User: The target is an XRE family transcriptional regulator from Eubacteriales.

Target sequence: MELRNPIEKQPDDPEKKGNNGMTEKVSTQELWGKLFKANAVEDYLDAAGDCQLPEFTEYIKALCSEKGENAENVIRRGNIESSYGHRLFKGTRKPSRDTVLKLAFGLEMDSDGAQQLLKVARVTALHPRVKRDAVIAYCLYHHKSFTEVQQLLYDNNLPTIGEKT

Starting minibinder sequence: QTRFERDLARFEDAYNAMNRRRSALDPIEDADDEADEETRRARAAEEERNRAGLKFYRHFRETGDASGLDEMIAFLAQ

This is the structural model for those sequences.
């Protein structure tokens, strides 16, 4: 049983919200249950239309619109080359995993938002059992800048974001 | 805004601009040896700028020593 300070549990501080990913309506565990209870896969598919992951390009455009963000600013903050960044927002290029991570920093996401972005992009999620991923997730959770995550990766002899290995 | 904070912002702007150029989208898998070699040299130069920049950044943050900042900014911009 933990003791909580009621004063410290202020409901919400809207000024502290970052660009988190959009909330899923149904947990993945619930979806597995629905899928395997279905008598035919088509029954699941017919019922699950609003539970599907969005298309990546539409997702990042929706995030920018919802937060009042200019795509150009997101691209710039994410340290993405301008031409390539605009092609991502037009849907003409599939992003690499590291480009998705750059977008997470450009969107000022926390760790949960970045995990959702990686999922929508169909690239591997951050896993705390992988040292490089742990550093990146830690930095997202603590709202570190792009420069700060690069320094921490470098200092720990891990490939920096965007580095070819 | 302190002198340290101004110098930090100047460095970060330069480092981030270098990283925008460094955002190579396409590892060279083509069989064109000359294009591959030029691209590899450009990537190596960018990686060297990245390493030098982060080494400078660590020293600057640890000590507040901005010696060589203008030269480092110019190096990152090459």
């Amino acid at each position: 049983m933990e003791l909580r300070n009621p004063i410290e549990k202020q409901p919400d501080d809207p000024e502290k919200k970052g660009n988190n990913g959009m909330t899923e309506k149904v947990s993945t565990q619930e979806l597995w249950g629905k899928l395997f209870k279905a008598n035919a896969v088509e029954d699941y598919l017919d019922a699950a239309g609003d539970c599907q992951l969005p298309e990546f390009t539409e997702y990042i455009k929706a995030l920018c619109s919802e937060k009042g963000e200019n795509a150009e600013n997101v691209i710039r903050r994410g340290n993405i080359e301008s031409s390539y960044g605009h092609r991502l927002f037009k849907g003409t290029r599939k992003p690499s995993r590291d480009t998705v991570l750059k977008l997470a920093f450009g969107l000022e996401m926390d760790s949960d938002g970045a995990q959702q972005l990686l999922k929508v992009a169909r690239v591997t999620a951050l896993h705390p059992r992988v040292k490089r991923d742990a550093v990146i997730a830690y930095c997202l959770y603590h709202h570190k800048s792009f420069t700060e995550v690069q320094q921490l990766l470098y200092d720990n002899n891990l490939p920096t974001i965007g580095e070819k290995t | 805004q302190t002198r340290f904070e101004r110098d930090l912002a100047r460095f970060e702007d330069a480092y981030n601009a270098m990283n925008r150029r460094r955002s190579a989208l396409d590892p060279i898998e083509d069989a064109d040896d000359e294009a591959d070699e030029e691209t590899r040299r450009a990537r190596a130069a960018e990686e060297e700028r990245n390493r030098a920049g982060l080494k400078f950044y660590r020293h600057f943050r640890e000590t507040g020593d901005a010696s060589g900042l203008d030269e480092m900014i110019a190096f990152l911009a090459q």

Reply: Every structure and outcome here is a computer prediction, with nothing measured in a laboratory.

User: The first trial combines Arg22Lys in the binder's first helix with Leu54Glu and Tyr57Thr in its second. What happens?

Reply: Predicted affinity falls sharply. In the starting binder, Arg22 hydrogen-bonds to the target's Thr160 and the backbone of Ile161. Leu54 rests against the target's Gln150, Gln151 and Tyr154, and Tyr57 against Thr147 and Gln151. The variant cannot be placed reliably, so its contacts are unknown, and no single substitution can be blamed. The starting design remains the running best.

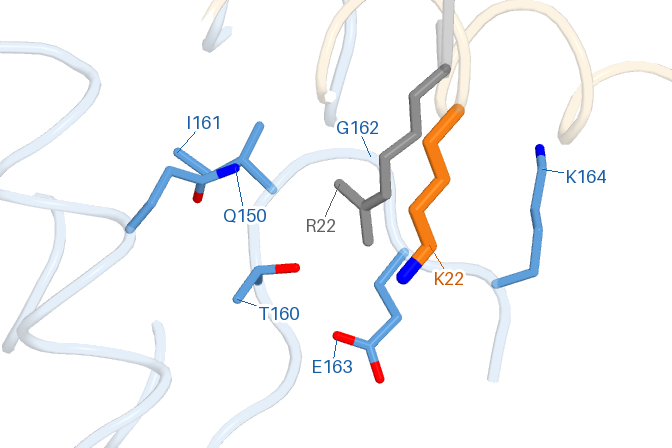
Arg22Lys overlaid on the earlier pose near target Gln150 and Thr160 to Lys164, with the old side chain gray, the new one orange and target residues blue. Each close-up shows one of several predicted models, with close polar atoms joined by dashes; the discussion ignores those that don't recur across predictions.

User: What about Leu25Trp, in the first helix?

Reply: It scores about level with the running best and is not kept. Neither leucine nor tryptophan makes lasting contact with the target. Some contacts shift elsewhere, but the larger ring appears to find nothing to hold.

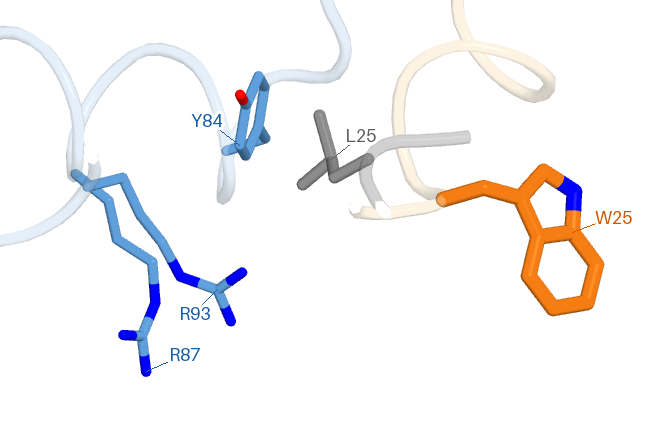
Leu25Trp, shown with target Tyr84, Arg87 and Arg93.

User: How does Arg22Leu fare?

Reply: Predicted affinity decreases, so arginine stays. Leucine's side chain cannot supply the hydrogen bonds that arginine makes to target Thr160 and the Ile161 backbone. That may explain the loss, though the variant's position on the target is too uncertain to tell.

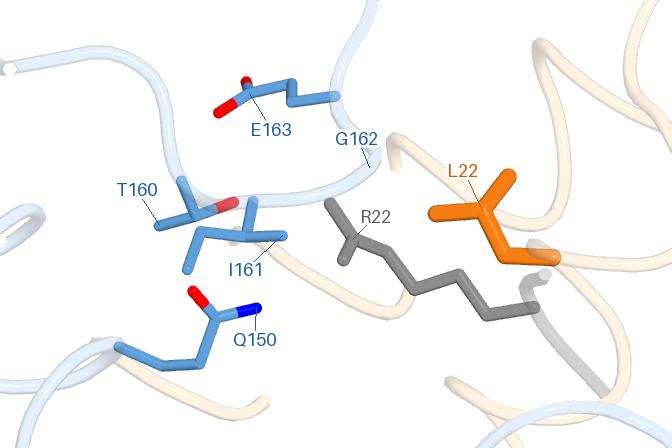
Arg22Leu, with target Gln150 and Thr160 to Glu163.

User: And Arg20Asn, on the same helix?

Reply: This scores far below the running best and is dropped. The binder's Arg20 lies along target Arg76, Asn79 and Ile80, hydrogen-bonding to Asn79 and the Arg76 backbone. Asparagine may be too short to span that patch, but there is no dependable structure of the new complex to check.

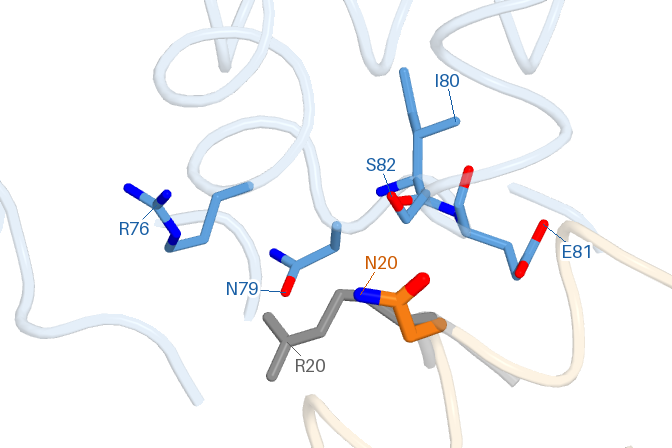
Arg20Asn beside target Arg76, Asn79, Ile80 and Glu81.

User: What does Tyr57Arg do in the second helix?

Reply: Predicted affinity rises, making this the running best. Arginine preserves tyrosine's packing against target Thr147 and Gln151 and adds a hydrogen bond to Gln151, suggesting that a long stem with a polar tip suits this surface. Elsewhere, binder Asp26 gains a salt bridge to target Lys102 and binder Leu54 a backbone hydrogen bond to Gln151, while the binder's Tyr15 and Arg20 lose some contacts.

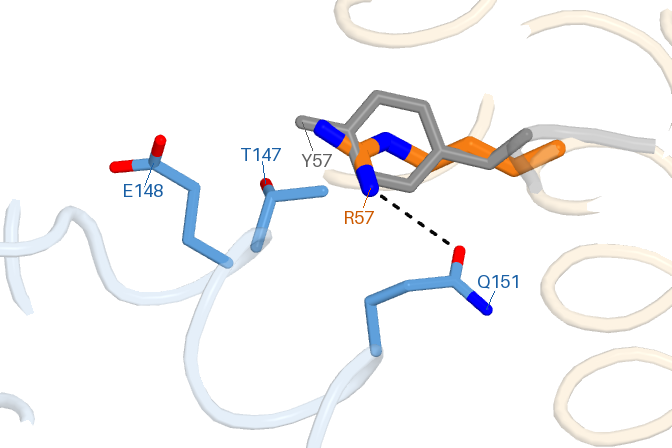
Tyr57Arg with target Thr147, Glu148 and Gln151.

User: On that design, what comes of Pro27Glu in the first helix?

Reply: Predicted affinity increases, and the substitution is carried forward. Proline only grazes the target's Tyr84, whereas glutamate settles against it and forms a salt bridge with target Arg87. That pairing seems to outweigh the nearby negative charge of target Glu81. Removing proline may also help the helix, and binder Asp30 and Arg43 gain hydrogen bonds to target Tyr84 and the Gly162 backbone, respectively.

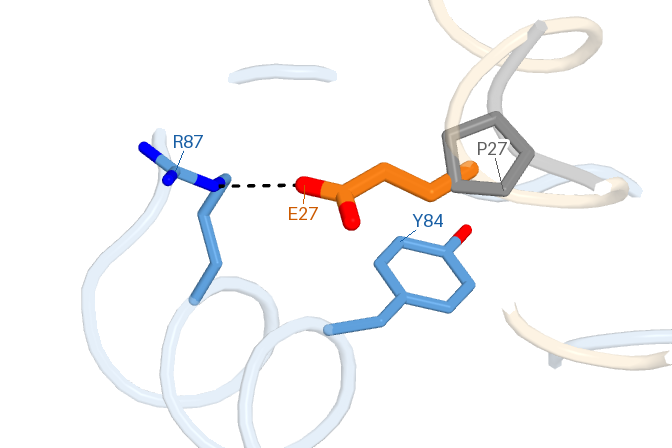
Pro27Glu next to target Tyr84 and Arg87.

User: What is the effect of Lys55Ser, in the second helix?

Reply: Predicted affinity is essentially unchanged, and the running best keeps lysine. Both side chains touch the target's Tyr154, so lysine's length and charge seem to matter little here.

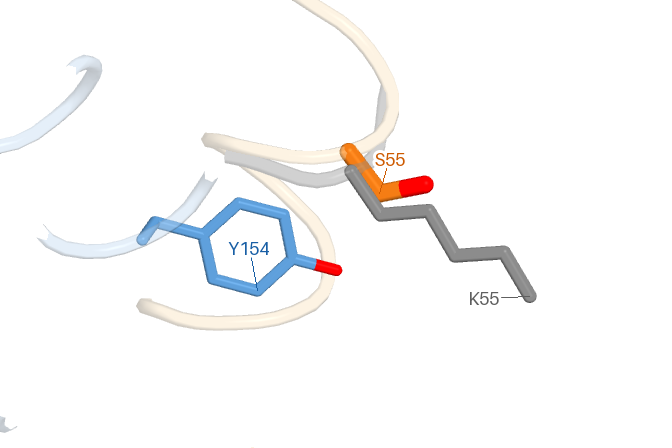
Lys55Ser beside target Tyr154.

User: How about Asp30Glu, in the first helix?

Reply: It scores above the running best and replaces it. Aspartate already hydrogen-bonds to the target's Tyr84, Ser96 and Thr99. Glutamate retains those bonds and also reaches the Ser96 backbone. Its extra methylene probably lets the same acidic group sit more comfortably among these hydrogen-bond donors.

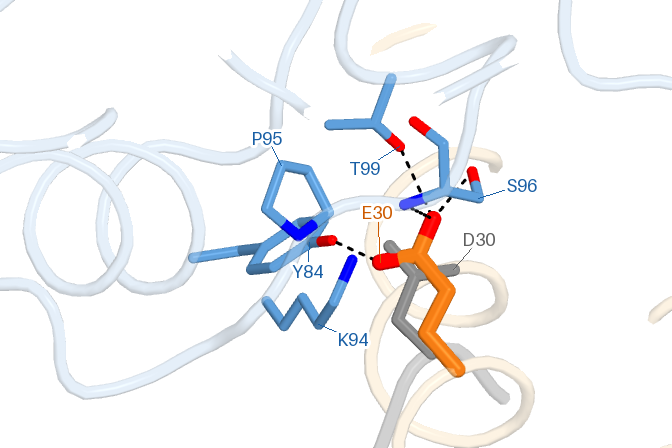
Asp30Glu among target Tyr84, Pro95, Ser96 and Thr99.

User: And next door, Glu29Ile?

Reply: Predicted affinity falls steeply, so glutamate is retained. The binder's Glu29 lies against target Lys164, which isoleucine hardly reaches. Losing a negative charge beside that lysine is a plausible cause, although so modest a contact change does not fully explain so large a drop.

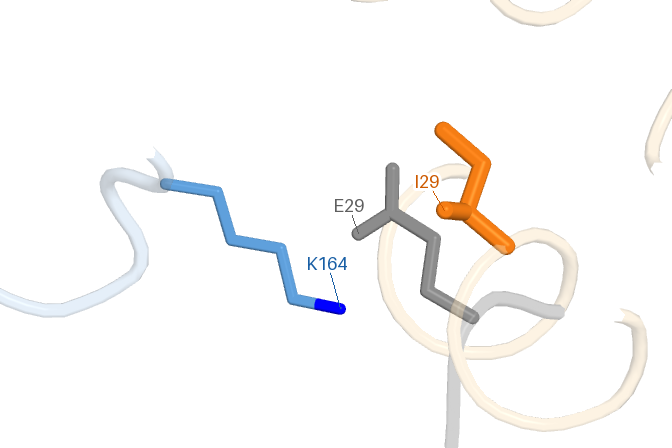
Glu29Ile with target Lys164.

User: What happens with Asn19Val in the first helix, Lys55Arg in the second and Gly68Leu in a loop, all together?

Reply: Predicted affinity rises, and all three enter the running best. Valine sits against target Asn79 and Phe146 as asparagine did, arginine keeps lysine's contact with target Tyr154, and binder position 68 has no persistent target contact either way. Binder Tyr15 gains a hydrogen bond to target Gln150, and binder Glu47 to the Lys164 backbone, while binder Arg22 loses its bond to Thr160. Valine may suit the nonpolar ring of Phe146, but the trial cannot assign credit.

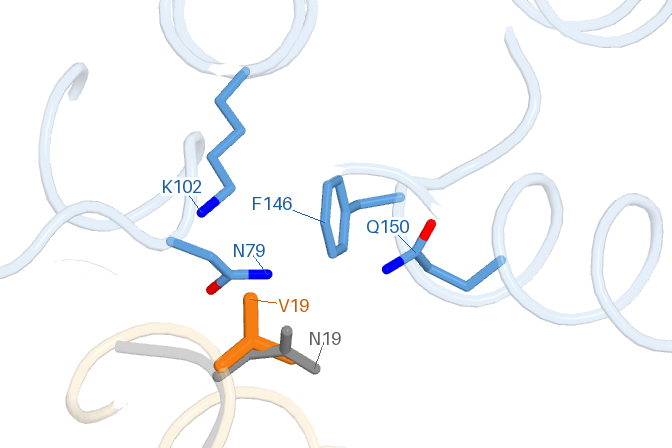
Asn19Val with target Asn79, Lys102, Phe146 and Gln150.

User: Back at binder position 27, what does Glu27Ala do?

Reply: The variant scores far below the running best and is set aside. By now Glu27 forms salt bridges with the target's Arg87 and Arg93. Alanine still touches target Tyr84, and its backbone hydrogen-bonds to Arg93, but the salt bridges are gone. Charge pairing therefore looks like glutamate's main contribution, since a helix-friendly residue alone is not enough.

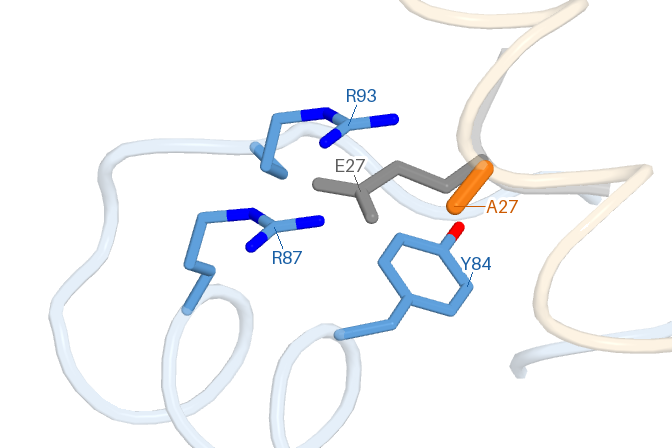
Glu27Ala near target Tyr84, Arg87 and Arg93.

User: How does Arg20Gln compare?

Reply: Predicted affinity decreases, and Arg20 stays. Glutamine still lies against target Asn79 and Ile80, but exchanges the hydrogen bond to Asn79 for bonds to the backbone of Ile80 and Glu81. It also removes a positive charge near target Arg76, without a net benefit. Taken with Arg20Asn, this suggests that arginine's reach is worth that possible repulsion.

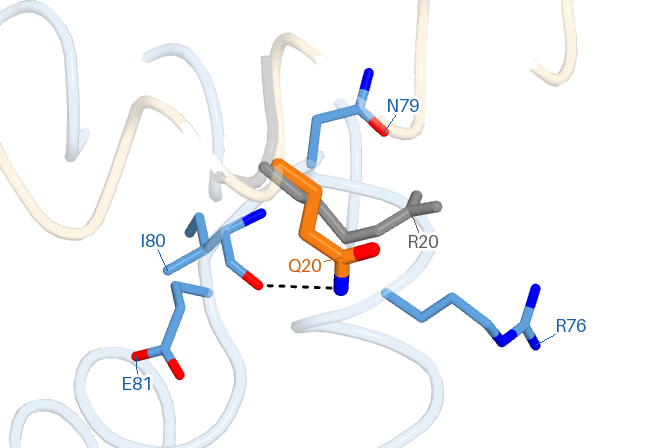
Arg20Gln with target Arg76, Asn79, Ile80 and Glu81.

User: What about Leu54Phe, in the second helix?

Reply: There is a large fall in predicted affinity, so leucine remains. Both residues nestle against target Gln150, Gln151 and Tyr154 and make a backbone hydrogen bond to Gln151, so the local contacts do not explain it. Binder Arg22 does lose its bond to the target's Ile161 backbone, which could mean that the bulkier ring disturbs the neighboring fit.

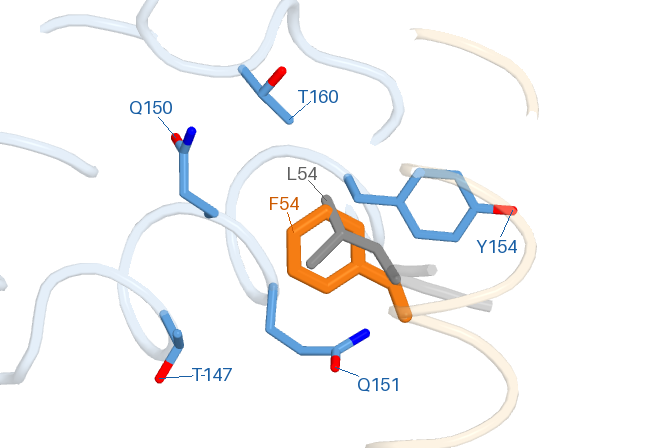
Leu54Phe among target Gln150, Gln151, Tyr154 and Thr160.

User: And Glu47Arg, a charge reversal on that helix?

Reply: It scores below the running best and is not adopted. Glutamate sits against the target's Glu163, so a positive charge might look attractive. Yet arginine forms no salt bridge there and loses the packing, keeping only the hydrogen bond to the target's Lys164 backbone. Binder Arg22 releases target Ile161, and binder Glu27 trades its bridge with target Arg87 for hydrogen bonds to Ser96 and Thr99. The cost may lie in this wider rearrangement.

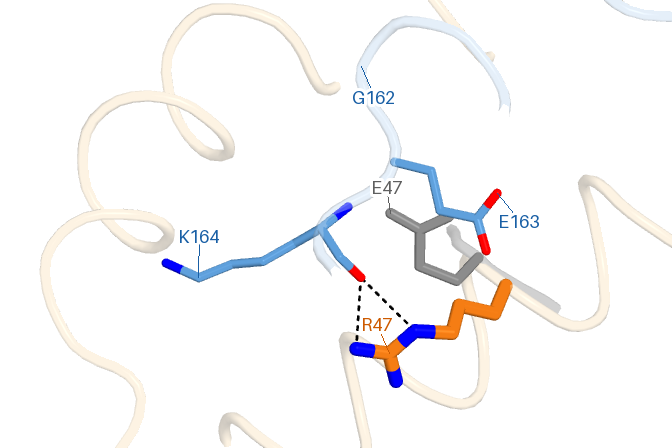
Glu47Arg alongside target Gly162, Glu163 and Lys164.

User: What follows from Ser23Ala, in the first helix?

Reply: Predicted affinity decreases greatly, and serine is kept. Ser23 fits against target Ile80 and hydrogen-bonds to the Glu81 backbone. Alanine lacks the hydroxyl and merely brushes the surface. Binder Asp26 also loses its salt bridge to target Lys102, and a new bridge from binder Arg51 to target Glu163 does not compensate. The hydroxyl probably helps anchor this stretch of helix.

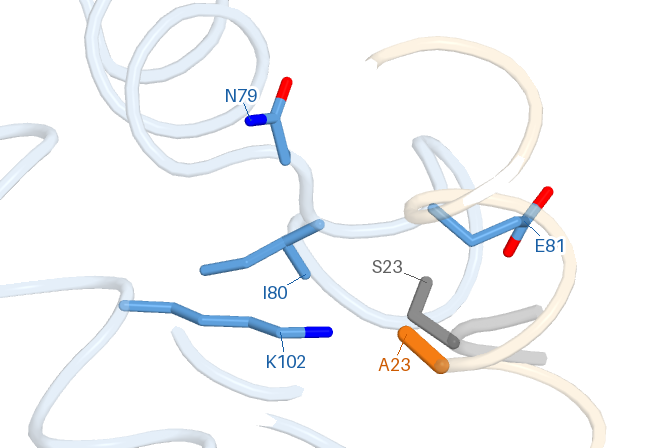
Ser23Ala with target Asn79, Ile80, Glu81 and Lys102.

User: How does Arg55Glu turn out?

Reply: Predicted affinity holds about steady, leaving the running best as it is. Glutamate keeps arginine's contact with target Tyr154 and adds a hydrogen bond to it, to no evident advantage. As with Lys55Ser, the position appears indifferent to charge.

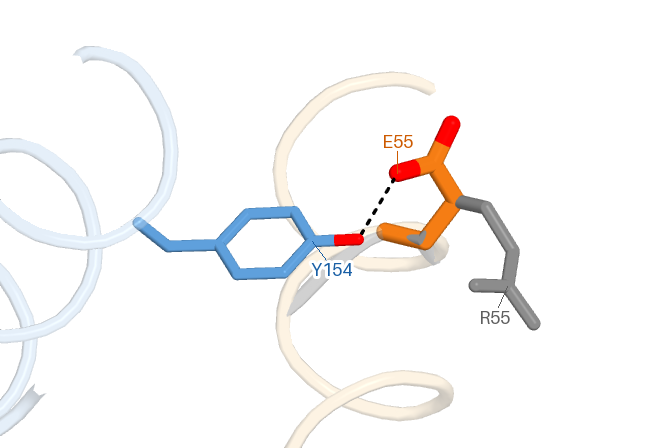
Arg55Glu next to target Tyr154.

User: What about Arg57Val?

Reply: Predicted affinity falls, so arginine stays. Valine still touches target Gln151 but gives up the hydrogen bond to it and the contact with Thr147. Farther away, binder Glu29 loses a salt bridge with target Lys164. Together with the earlier tyrosine, this suggests that position 57 benefits from both reach and a bond to Gln151.

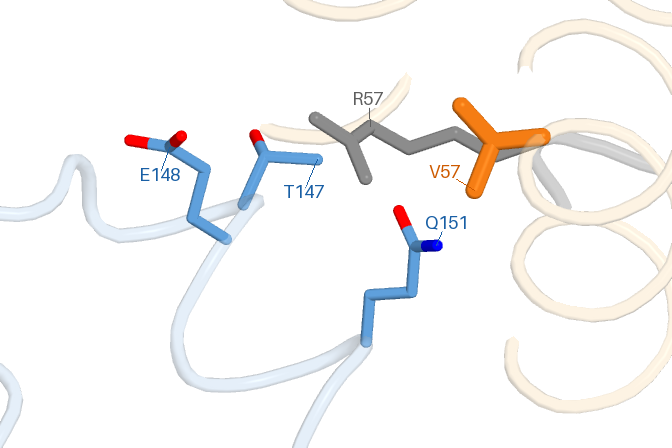
Arg57Val near target Thr147, Glu148 and Gln151.

User: And Glu27Trp?

Reply: It scores far below the running best and is discarded. Tryptophan lies against target Tyr84 and Arg87 but cannot reproduce glutamate's salt bridges with Arg87 and Arg93. With small and large neutral replacements both faring poorly, the negative charge seems to be what counts.

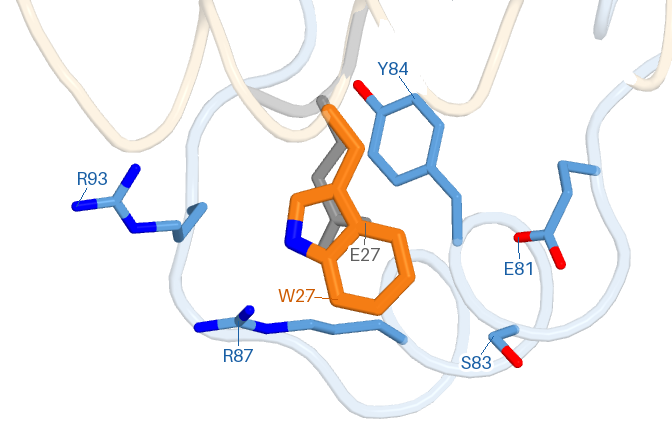
Glu27Trp with target Glu81, Tyr84, Arg87 and Arg93.

User: Which design is best overall?

Reply: The one carrying Asn19Val, Pro27Glu, Asp30Glu, Lys55Arg, Tyr57Arg and Gly68Leu. It scores far above the starting design, and its interface is predicted with confidence.

Final sequence: QTRFERDLARFEDAYNAMVRRRSALDEIEEADDEADEETRRARAAEEERNRAGLRFRRHFRETGDASLLDEMIAFLAQ

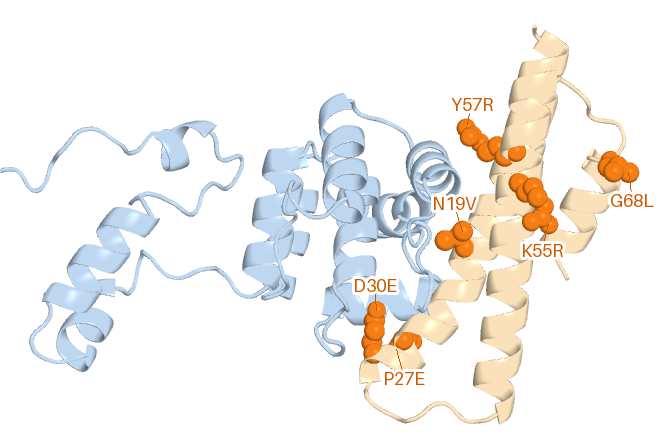
The whole final complex, with the target pale blue, the binder pale orange and side chains that differ from the start as orange spheres.

User: What does this target want from a binder?

Reply: On the binder's first helix, the predictions favor a cluster of acidic side chains: Glu27 facing target Arg87 and Arg93, Glu29 beside Lys164, and Glu30 reaching Tyr84, Ser96 and Thr99. They also favor the hydroxyl of Ser23 against the target's Glu81 backbone, and long hydrogen-bonding arginines at positions 20 and 22, by target Asn79 and Ile161 respectively.

On the second helix, they favor leucine at 54 against target Gln150, Gln151 and Tyr154, arginine at 57 bonding to Gln151, and glutamate over arginine at 47. Binder positions 25 and 55 tolerate the substitutions tried, while Val19 and Leu68 are supported only as part of a group.

To preserve predicted affinity, avoid neutral residues at 27 or 29, shorter side chains at 20, 22 or 57, loss of the hydroxyl at 23, and a bulky ring at 54.